# Substitutions in an antibody Fv designed against the EFTu/EF1A C-terminal domain

The target is a translation elongation factor EFTu/EF1A C-terminal domain-containing protein from Alphaproteobacteria.

Target sequence: MDGDVIRIRAMIRLLGAFEGGRPSPIRGSYRPSHNFFGPADRAMMIGFIDLPEGSELRPGESMEASIAFWQAPGLDELLHPGRQWRIQEGLRLVGIGTVLAVLPPGEDQ

Starting Fv, with heavy and light chains each numbered sequentially: VH: DVQLQESGPGLVKPSQSLSLTCSVTGYSITDTFLWSWIRQFPGNKLEWMGYINVEGNTKFNPSLKSRFSITRDTSKNQFFLKLNSVTTEDTATYYCTRYDFITPSLDFWGQGTSVTVSS VL: DIQLTQTTSSLSASLGDRVTISCRASQDISNELNWYQQKPDGTVKLLIYYASNLASGVPSRFTASGSGRDYSLAISNLEQEDIATYFCQQNYSLPATFGGGTKLEIK

The predicted pose of the binder on its target:
């Protein structure tokens, strides 16, 4: 059902080498862990970051991207413009997301 | 408002260890930032010493080799430096700073504390 | 390590003047270049981040530009409070490094 997903537009920044980020770019559909609660919290949101065809995001770079999150209790209260969250691979911080807009239901955005 | 304040001895004898504390108010050191130490030598040269991240992992300037460590006490909202086997070349003003991943930059600095290494 | 060179170690200028401070990196640092102001009492604050963005609370008479290896900070309409030493800093790679500083005095 379309109601199983919340879509947002976000600014995604990958950590660079100085910051201890990943060594390689991301491409295509990227499914990291999304942590809105804190570094000690193990509750993670499921979301797909879809990069434009043929593009990549390198360590240290930022890019505007669309993200589709699976619905979860309380997620709608977490997703508001300006909200920041941790992008992780396992427990490793690899990026920071910033919500730019919450998109309406459906695909007409 | 975020504030950082350094504290510790102003005078340390050669071959001893230097220990400094950074006390943070207005923000939790368990949030997503890098908590960092910078020093400034006589003659104004600034050197990045290292950071501790929210998970307690550290990165250090290679110039400090194995002499340097950073630890933290999250219950007191403090992080610490320890520099072993000091020499007069470690005489400097020491700053603790916060690094914000978004900008990315050292966006808040402590006042600095002067440390002299002398007999 | 990435070296940052500020070739001018000191400047003397008059109130109301415009000055420009340069910083050159030993390699391309992809705009990961920040500017800091250190007042005579030793206090440090962020002025400019990511080559050209003005930090919160910094007057608009501060501007900055650059890319690749070459960066600059400009201060217009100099005021007495601008007496300080200005440092550039990169966090493109480990270790982070600083320029040697440019001391600004107002005559």
């Amino acid at each position: 059902m379309d109601g199983d997903v919340i879509r947002i537009r976000a600014m995604i920044r990958l950590l660079g080498a100085f910051e201890g980020g990943r060594p390689s770019p991301i491409r295509g559909s990227y499914r990291p862990s999304h942590n809105f609660f804190g570094p000690a919290d193990r509750a993670m949101m499921i979301g797909f970051i879809d990069l434009p065809e043929g593009s990549e995001l390198r360590p240290g770079e930022s890019m505007e991207a669309s993200i589709a999150f699976w619905q979860a209790p309380g997620l709608d209260e977490l997703l508001h413009p300006g909200r920041q969250w941790r992008i992780q691979e396992g427990l490793r911080l690899v990026g920071i997301g910033t919500v730019l807009a919450v998109l309406p239901p459906g695909e007409d955005q | 408002d975020v504030q950082l304040q350094e504290s510790g001895p102003g005078l340390v004898k050669p071959s001893q260890s230097l220990s400094l504390t950074c006390s943070v108010t207005g923000y939790s050191i368990t949030d997503t930032f890098l908590w960092s130490w910078i020093r400034q030598f006589p003659g104004n040269k600034l050197e990045w010493m290292g950071y501790i991240n929210v998970e307690g992992n550290t990165k250090f300037n290679p110039s400090l080799k194995s002499r340097f460590s950073i630890t933290r006490d999250t219950s007191k909202n403090q992080f610490f430096l320890k520099l072993n086997s000091v020499t007069t070349e470690d005489t400097a003003t020491y700053y603790c700073t916060r690094y914000d991943f978004i900008t990315p930059s050292l966006d808040f600095w402590g006042q600095g504390t002067s440390v002299t290494v002398s007999s | 390590d990435i070296q940052l060179t500020q070739t001018t170690s000191s400047l003397s200028a008059s109130l109301g003047d415009r000055v420009t401070i340069s910083c050159r990196a030993s390699q391309d640092i992809s705009n990961e270049l920040n500017w800091y102001q250190q007042k005579p009492d030793g206090t440090v604050k962020l002025l400019i981040y990511y080559a050209s963005n003005l930090a919160s609370g910094v007057p608009s008479r501060f501007t900055a530009s650059g890319s690749g290896r070459d960066y600059s900070l400009a201060i217009s309409n100099l005021e007495q409070e601008d007496i300080a030493t200005y440092f550039c800093q990169q966090n493109y790679s480990l270790p982070a490094t600083f320029g040697g500083g440019t001391k600004l005095e107002i005559k």

All structures and binding effects described here are inferred by computation rather than observed.

## Heavy F101Q

Heavy F101Q, in CDR-H3, is predicted to weaken binding greatly. The phenylalanine lies against target L15, E19 and L93, and its backbone hydrogen-bonds to target R13. The mutant has no reliable docked structure, which suggests that a polar amide suits this partly nonpolar patch poorly. The starting sequence remains the working design.

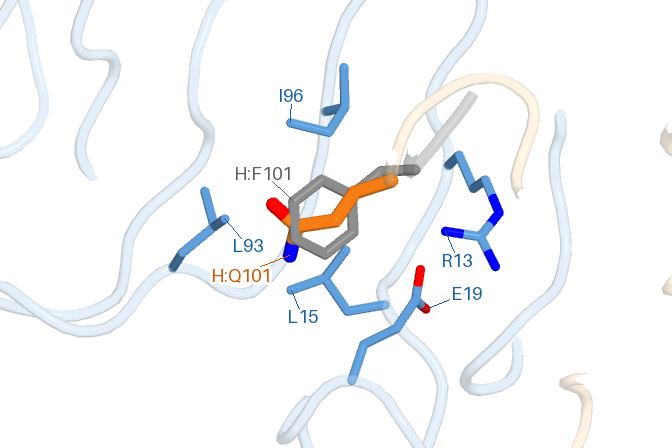
Heavy F101Q, with the old side chain in gray, the new one in orange, and target R13, L15, E19, L93 and I96 in blue. These views use one predicted model apiece and draw its polar contacts as dashes; the text goes by what most predictions agree on, which may be fewer bonds.

## Heavy I102Q

For heavy I102Q, the next position in CDR-H3, predicted binding holds about level. Like isoleucine, glutamine rests on target Q84 and I96, and it adds a hydrogen bond to Q84. Heavy T32 also picks up target L93. The new bond may only repay the cost of taking a polar group out of water. Isoleucine stays.

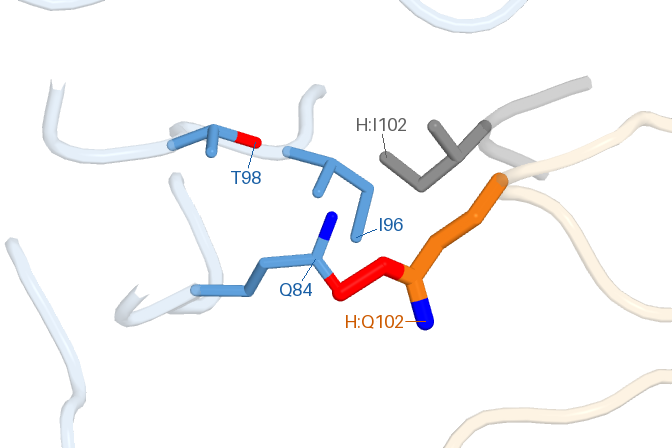
Heavy I102Q with target Q84, I96 and T98.

## Heavy P104L

With heavy P104L in place, modelled binding is far weaker than for the working design. The proline sits against target R13, whereas the mutant cannot be placed with confidence. Proline restricts the backbone, so the larger, more flexible leucine may unsettle CDR-H3 or crowd the site. Proline is retained.

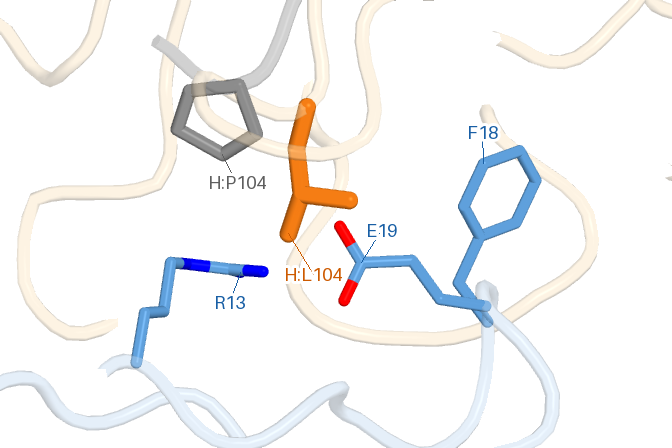
Heavy P104L laid onto the earlier design's pose, with target R13, F18 and E19.

## Heavy L34Y

Next to the working design, the heavy L34Y mutant is predicted to bind less well. This CDR-H1 leucine touches target E19, and with tyrosine no dependable binding arrangement emerges. The aromatic ring may be too bulky for the space, and the substitution is dropped.

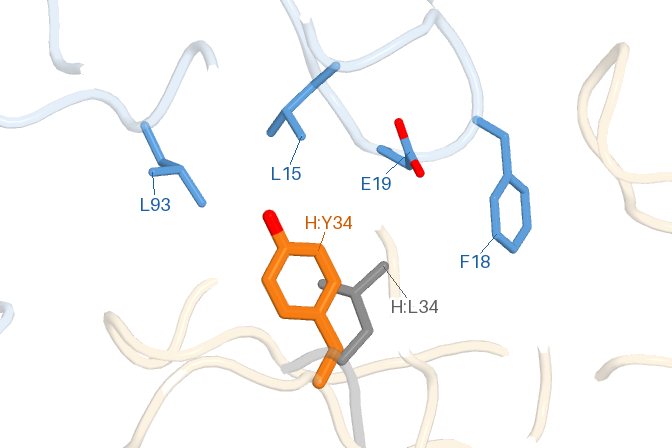
Heavy L34Y superposed on the earlier design's pose, with target L15, F18, E19 and L93.

## Heavy Y99P

In the presence of heavy Y99P, computed binding is sharply diminished. This CDR-H3 tyrosine packs against target F18 and E19 and hydrogen-bonds to E19. The mutant's position on the target is uncertain. Proline offers neither an aromatic face nor a hydroxyl, and it may also distort the loop. Tyrosine stays.

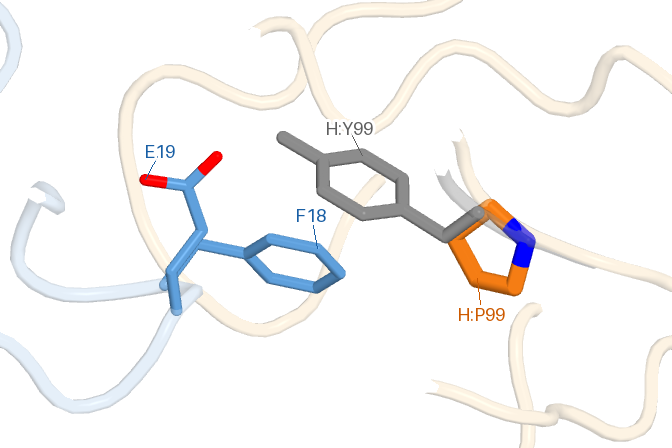
Heavy Y99P laid onto the earlier design's pose, with target F18 and E19.

## Heavy T32D

On making heavy T32D in CDR-H1, predicted binding goes up. Threonine touches target R86 and hydrogen-bonds to it. Aspartate keeps the packing and forms a salt bridge instead. Pairing a carboxylate with the positively charged arginine probably accounts for the gain, and this mutant becomes the working design.

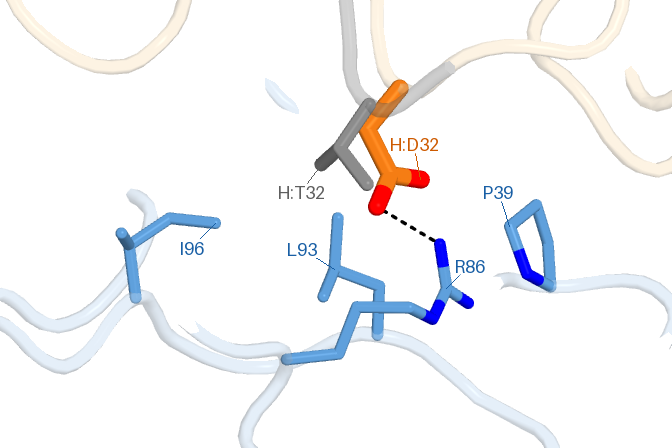
Heavy T32D with target P39, R86, L93 and I96.

## Heavy E55M

Heavy E55M, in CDR-H2, is expected to weaken binding. The glutamate makes a second salt bridge to target R86, while the neutral methionine only grazes target P39. R86 thus seems to favor acidic partners at both heavy 32 and heavy 55. Glutamate is kept.

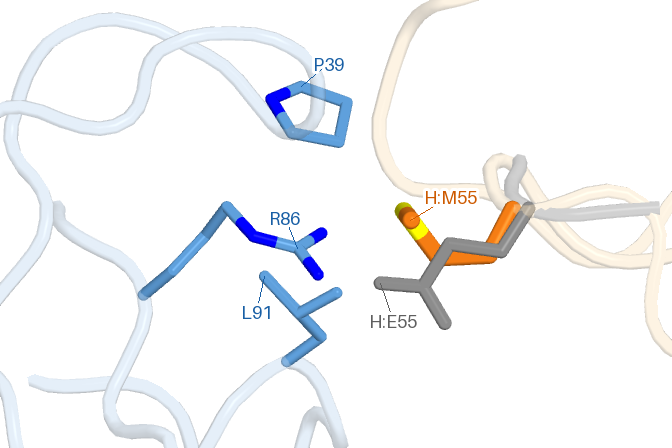
Heavy E55M with target P39, R86 and L91.

## Heavy Y99K

For heavy Y99K, predicted binding worsens greatly. Tyrosine's contacts with target F18 and E19 give way to a complex too uncertain to interpret. Lysine could in principle pair with E19, but like proline it lacks a ring that can both stack and carry a hydrogen-bond donor. That combination appears to matter more than charge, so tyrosine remains.

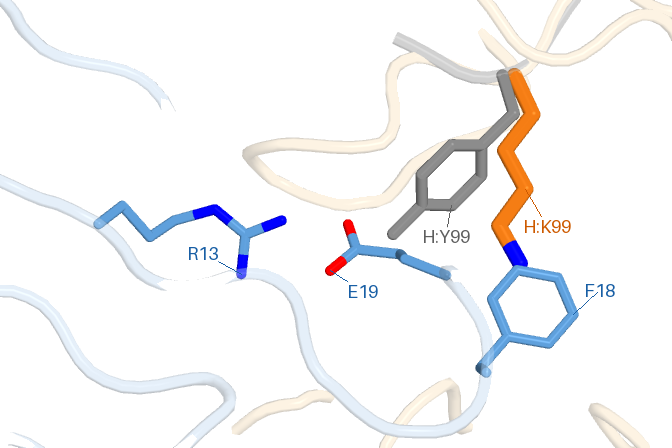
Heavy Y99K superposed on the earlier design's pose, with target R13, F18 and E19.

## Light L94R

With light L94R in CDR-L3, modelled binding is about the same as for the working design. Leucine lies against target F18. Arginine preserves this contact, plausibly through its long aliphatic stem, and adds hydrogen bonds to the backbone of target A17 and F18. These bring no clear benefit, and leucine stays.

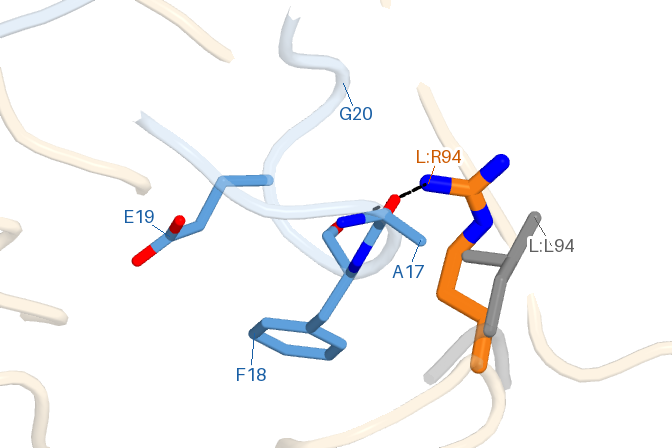
Light L94R with target A17, F18, E19 and G20.

## Heavy F101V

Compared with the working design, the heavy F101V mutant is predicted to bind worse. Phenylalanine at this stage touches target L15, E19, L93 and I96. Valine keeps only I96 and the backbone hydrogen bond to target R13, so it seems too short to span the patch. Light E32 also forms a salt bridge with R13 and comes near the like-charged E19. The substitution is set aside.

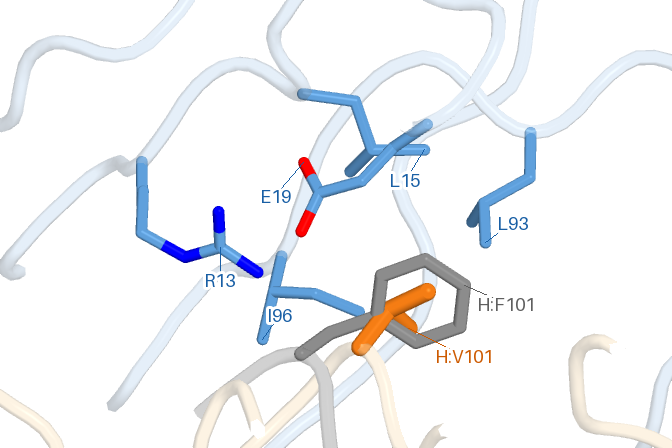
Heavy F101V with target R13, L15, E19, L93 and I96.

## Heavy V54P

In the presence of heavy V54P, computed binding is enhanced. Valine and proline both meet target P39 from CDR-H2, and the only added contact is between heavy D32 and target I96. The contacts alone hardly explain the gain, though proline may hold the loop in a favorable shape. P54 joins D32 in the working design.

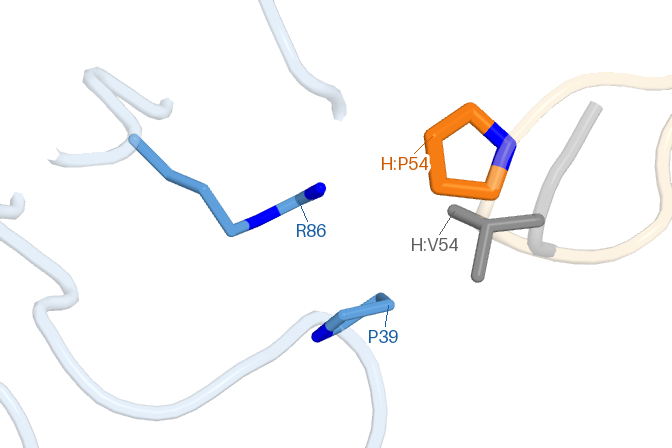
Heavy V54P with target P39 and R86.

## Light Y50A

On making light Y50A in CDR-L2, predicted binding stays roughly where it was. Tyrosine merely brushes target G60, and alanine makes no lasting contact. Removing so large a side chain with so little effect suggests that it is peripheral to the interface. The working design keeps tyrosine.

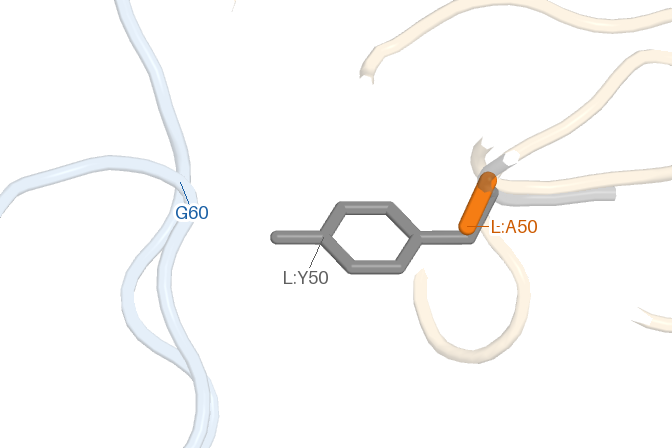
Light Y50A with target G60.

## Heavy F101L

Heavy F101L is predicted to strengthen binding. Leucine gives up phenylalanine's contact with target L93 but retains target L15, E19 and I96, along with the backbone bond to R13. Light E32 moves near target E19, a potentially repulsive pairing.

The gain comes without any added packing partner, so the cause is uncertain. Leucine may simply fit better, being nonpolar unlike glutamine, longer than valine and less bulky than phenylalanine. It is carried forward.

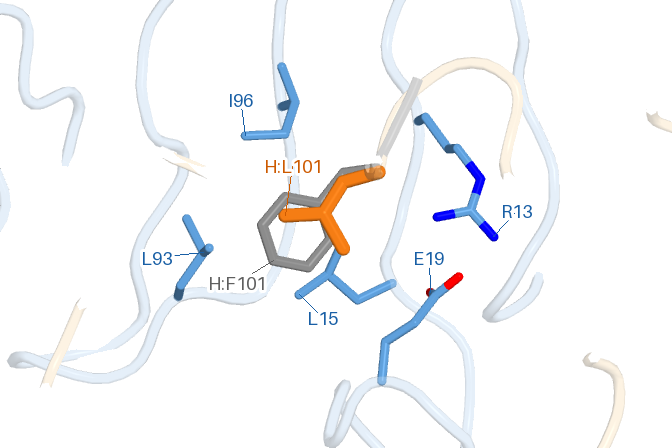
Heavy F101L with target R13, L15, E19, L93 and I96.

## Heavy L34N

For heavy L34N, expected binding worsens. Leucine packs against target E19, whereas asparagine scarcely reaches it. Taken with the tyrosine mutant, this suggests that the position needs a medium-sized nonpolar side chain, even though its neighbor on the target is charged. Leucine is retained.

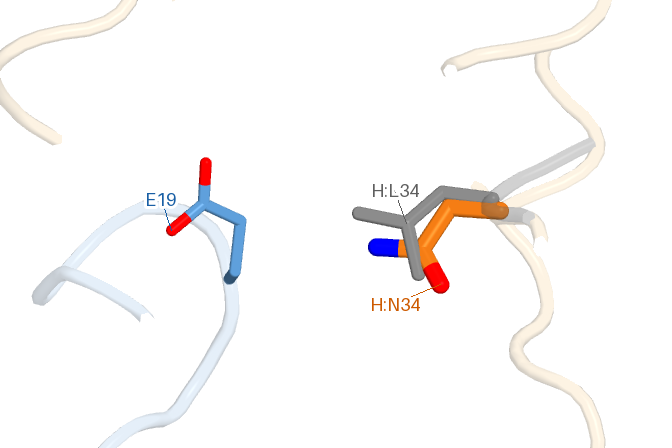
Heavy L34N with target E19.

## Light E32H

With light E32H in CDR-L1, modelled binding is stronger than for the working design. The glutamate has a salt bridge to target R13 but also sits close to the negative charge of target E19. Histidine loses both interactions and settles against target G60. Relief of repulsion, together with the new packing, probably outweighs the lost bridge. H32 enters the working design.

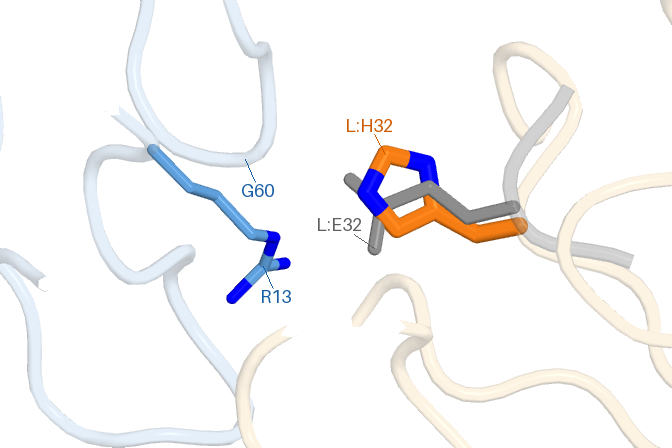
Light E32H with target R13 and G60.

## Heavy L101V

Next to the working design, the heavy L101V mutant is predicted to bind less well. Valine preserves the backbone bond to target R13 and the contact with I96, but loses leucine's hold on target L15 and E19. As with F101V, the shorter side chain seems to leave the patch underfilled. Leucine stays.

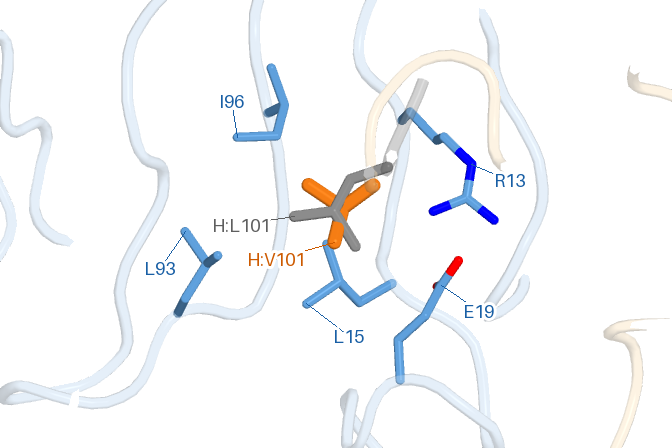
Heavy L101V with target R13, L15, E19, L93 and I96.

## The final design

The best design carries heavy T32D, V54P and F101L together with light E32H. Its interface is modelled with confidence, and it is predicted to bind far better than the starting Fv.

Final sequence: VH: DVQLQESGPGLVKPSQSLSLTCSVTGYSITDDFLWSWIRQFPGNKLEWMGYINPEGNTKFNPSLKSRFSITRDTSKNQFFLKLNSVTTEDTATYYCTRYDLITPSLDFWGQGTSVTVSS VL: DIQLTQTTSSLSASLGDRVTISCRASQDISNHLNWYQQKPDGTVKLLIYYASNLASGVPSRFTASGSGRDYSLAISNLEQEDIATYFCQQNYSLPATFGGGTKLEIK

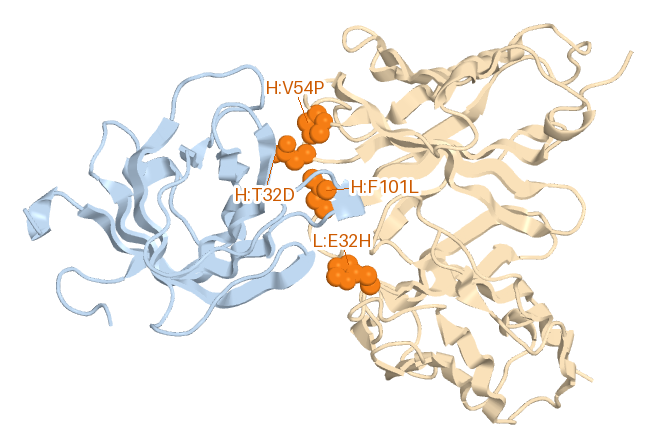
The final complex, with the target in pale blue, the binder in pale orange and the side chains that differ from the start as orange spheres.

## What this target wants from a binder

The interface centers on the helical target residues F18 and E19. Heavy W48, Y51 and Y99 and light N91, L94 and A96 surround F18, although only Y99 and L94 among these are tested. The predictions favor tyrosine at heavy 99, where it packs and hydrogen-bonds to E19. They favor leucine at heavy 34, against E19, and at heavy 101, across target L15, E19 and I96.

Target R86 is best served by two acids, heavy D32 and E55. Proline is preferred at heavy 54, against target P39, and at heavy 104, against target R13. Histidine is favored at light 32, beside target G60. Heavy 102, light 50 and light 94 each tolerate the one alternative tried.

The predictions argue against replacing heavy Y99 or P104, removing the charge at heavy 55, putting a polar or short side chain at heavy 101, or putting a polar or bulky one at heavy 34. They also disfavor an acid at light 32, near target E19, even when it makes a salt bridge. Extra hydrogen bonds at heavy 102 and light 94 do not by themselves improve predicted binding.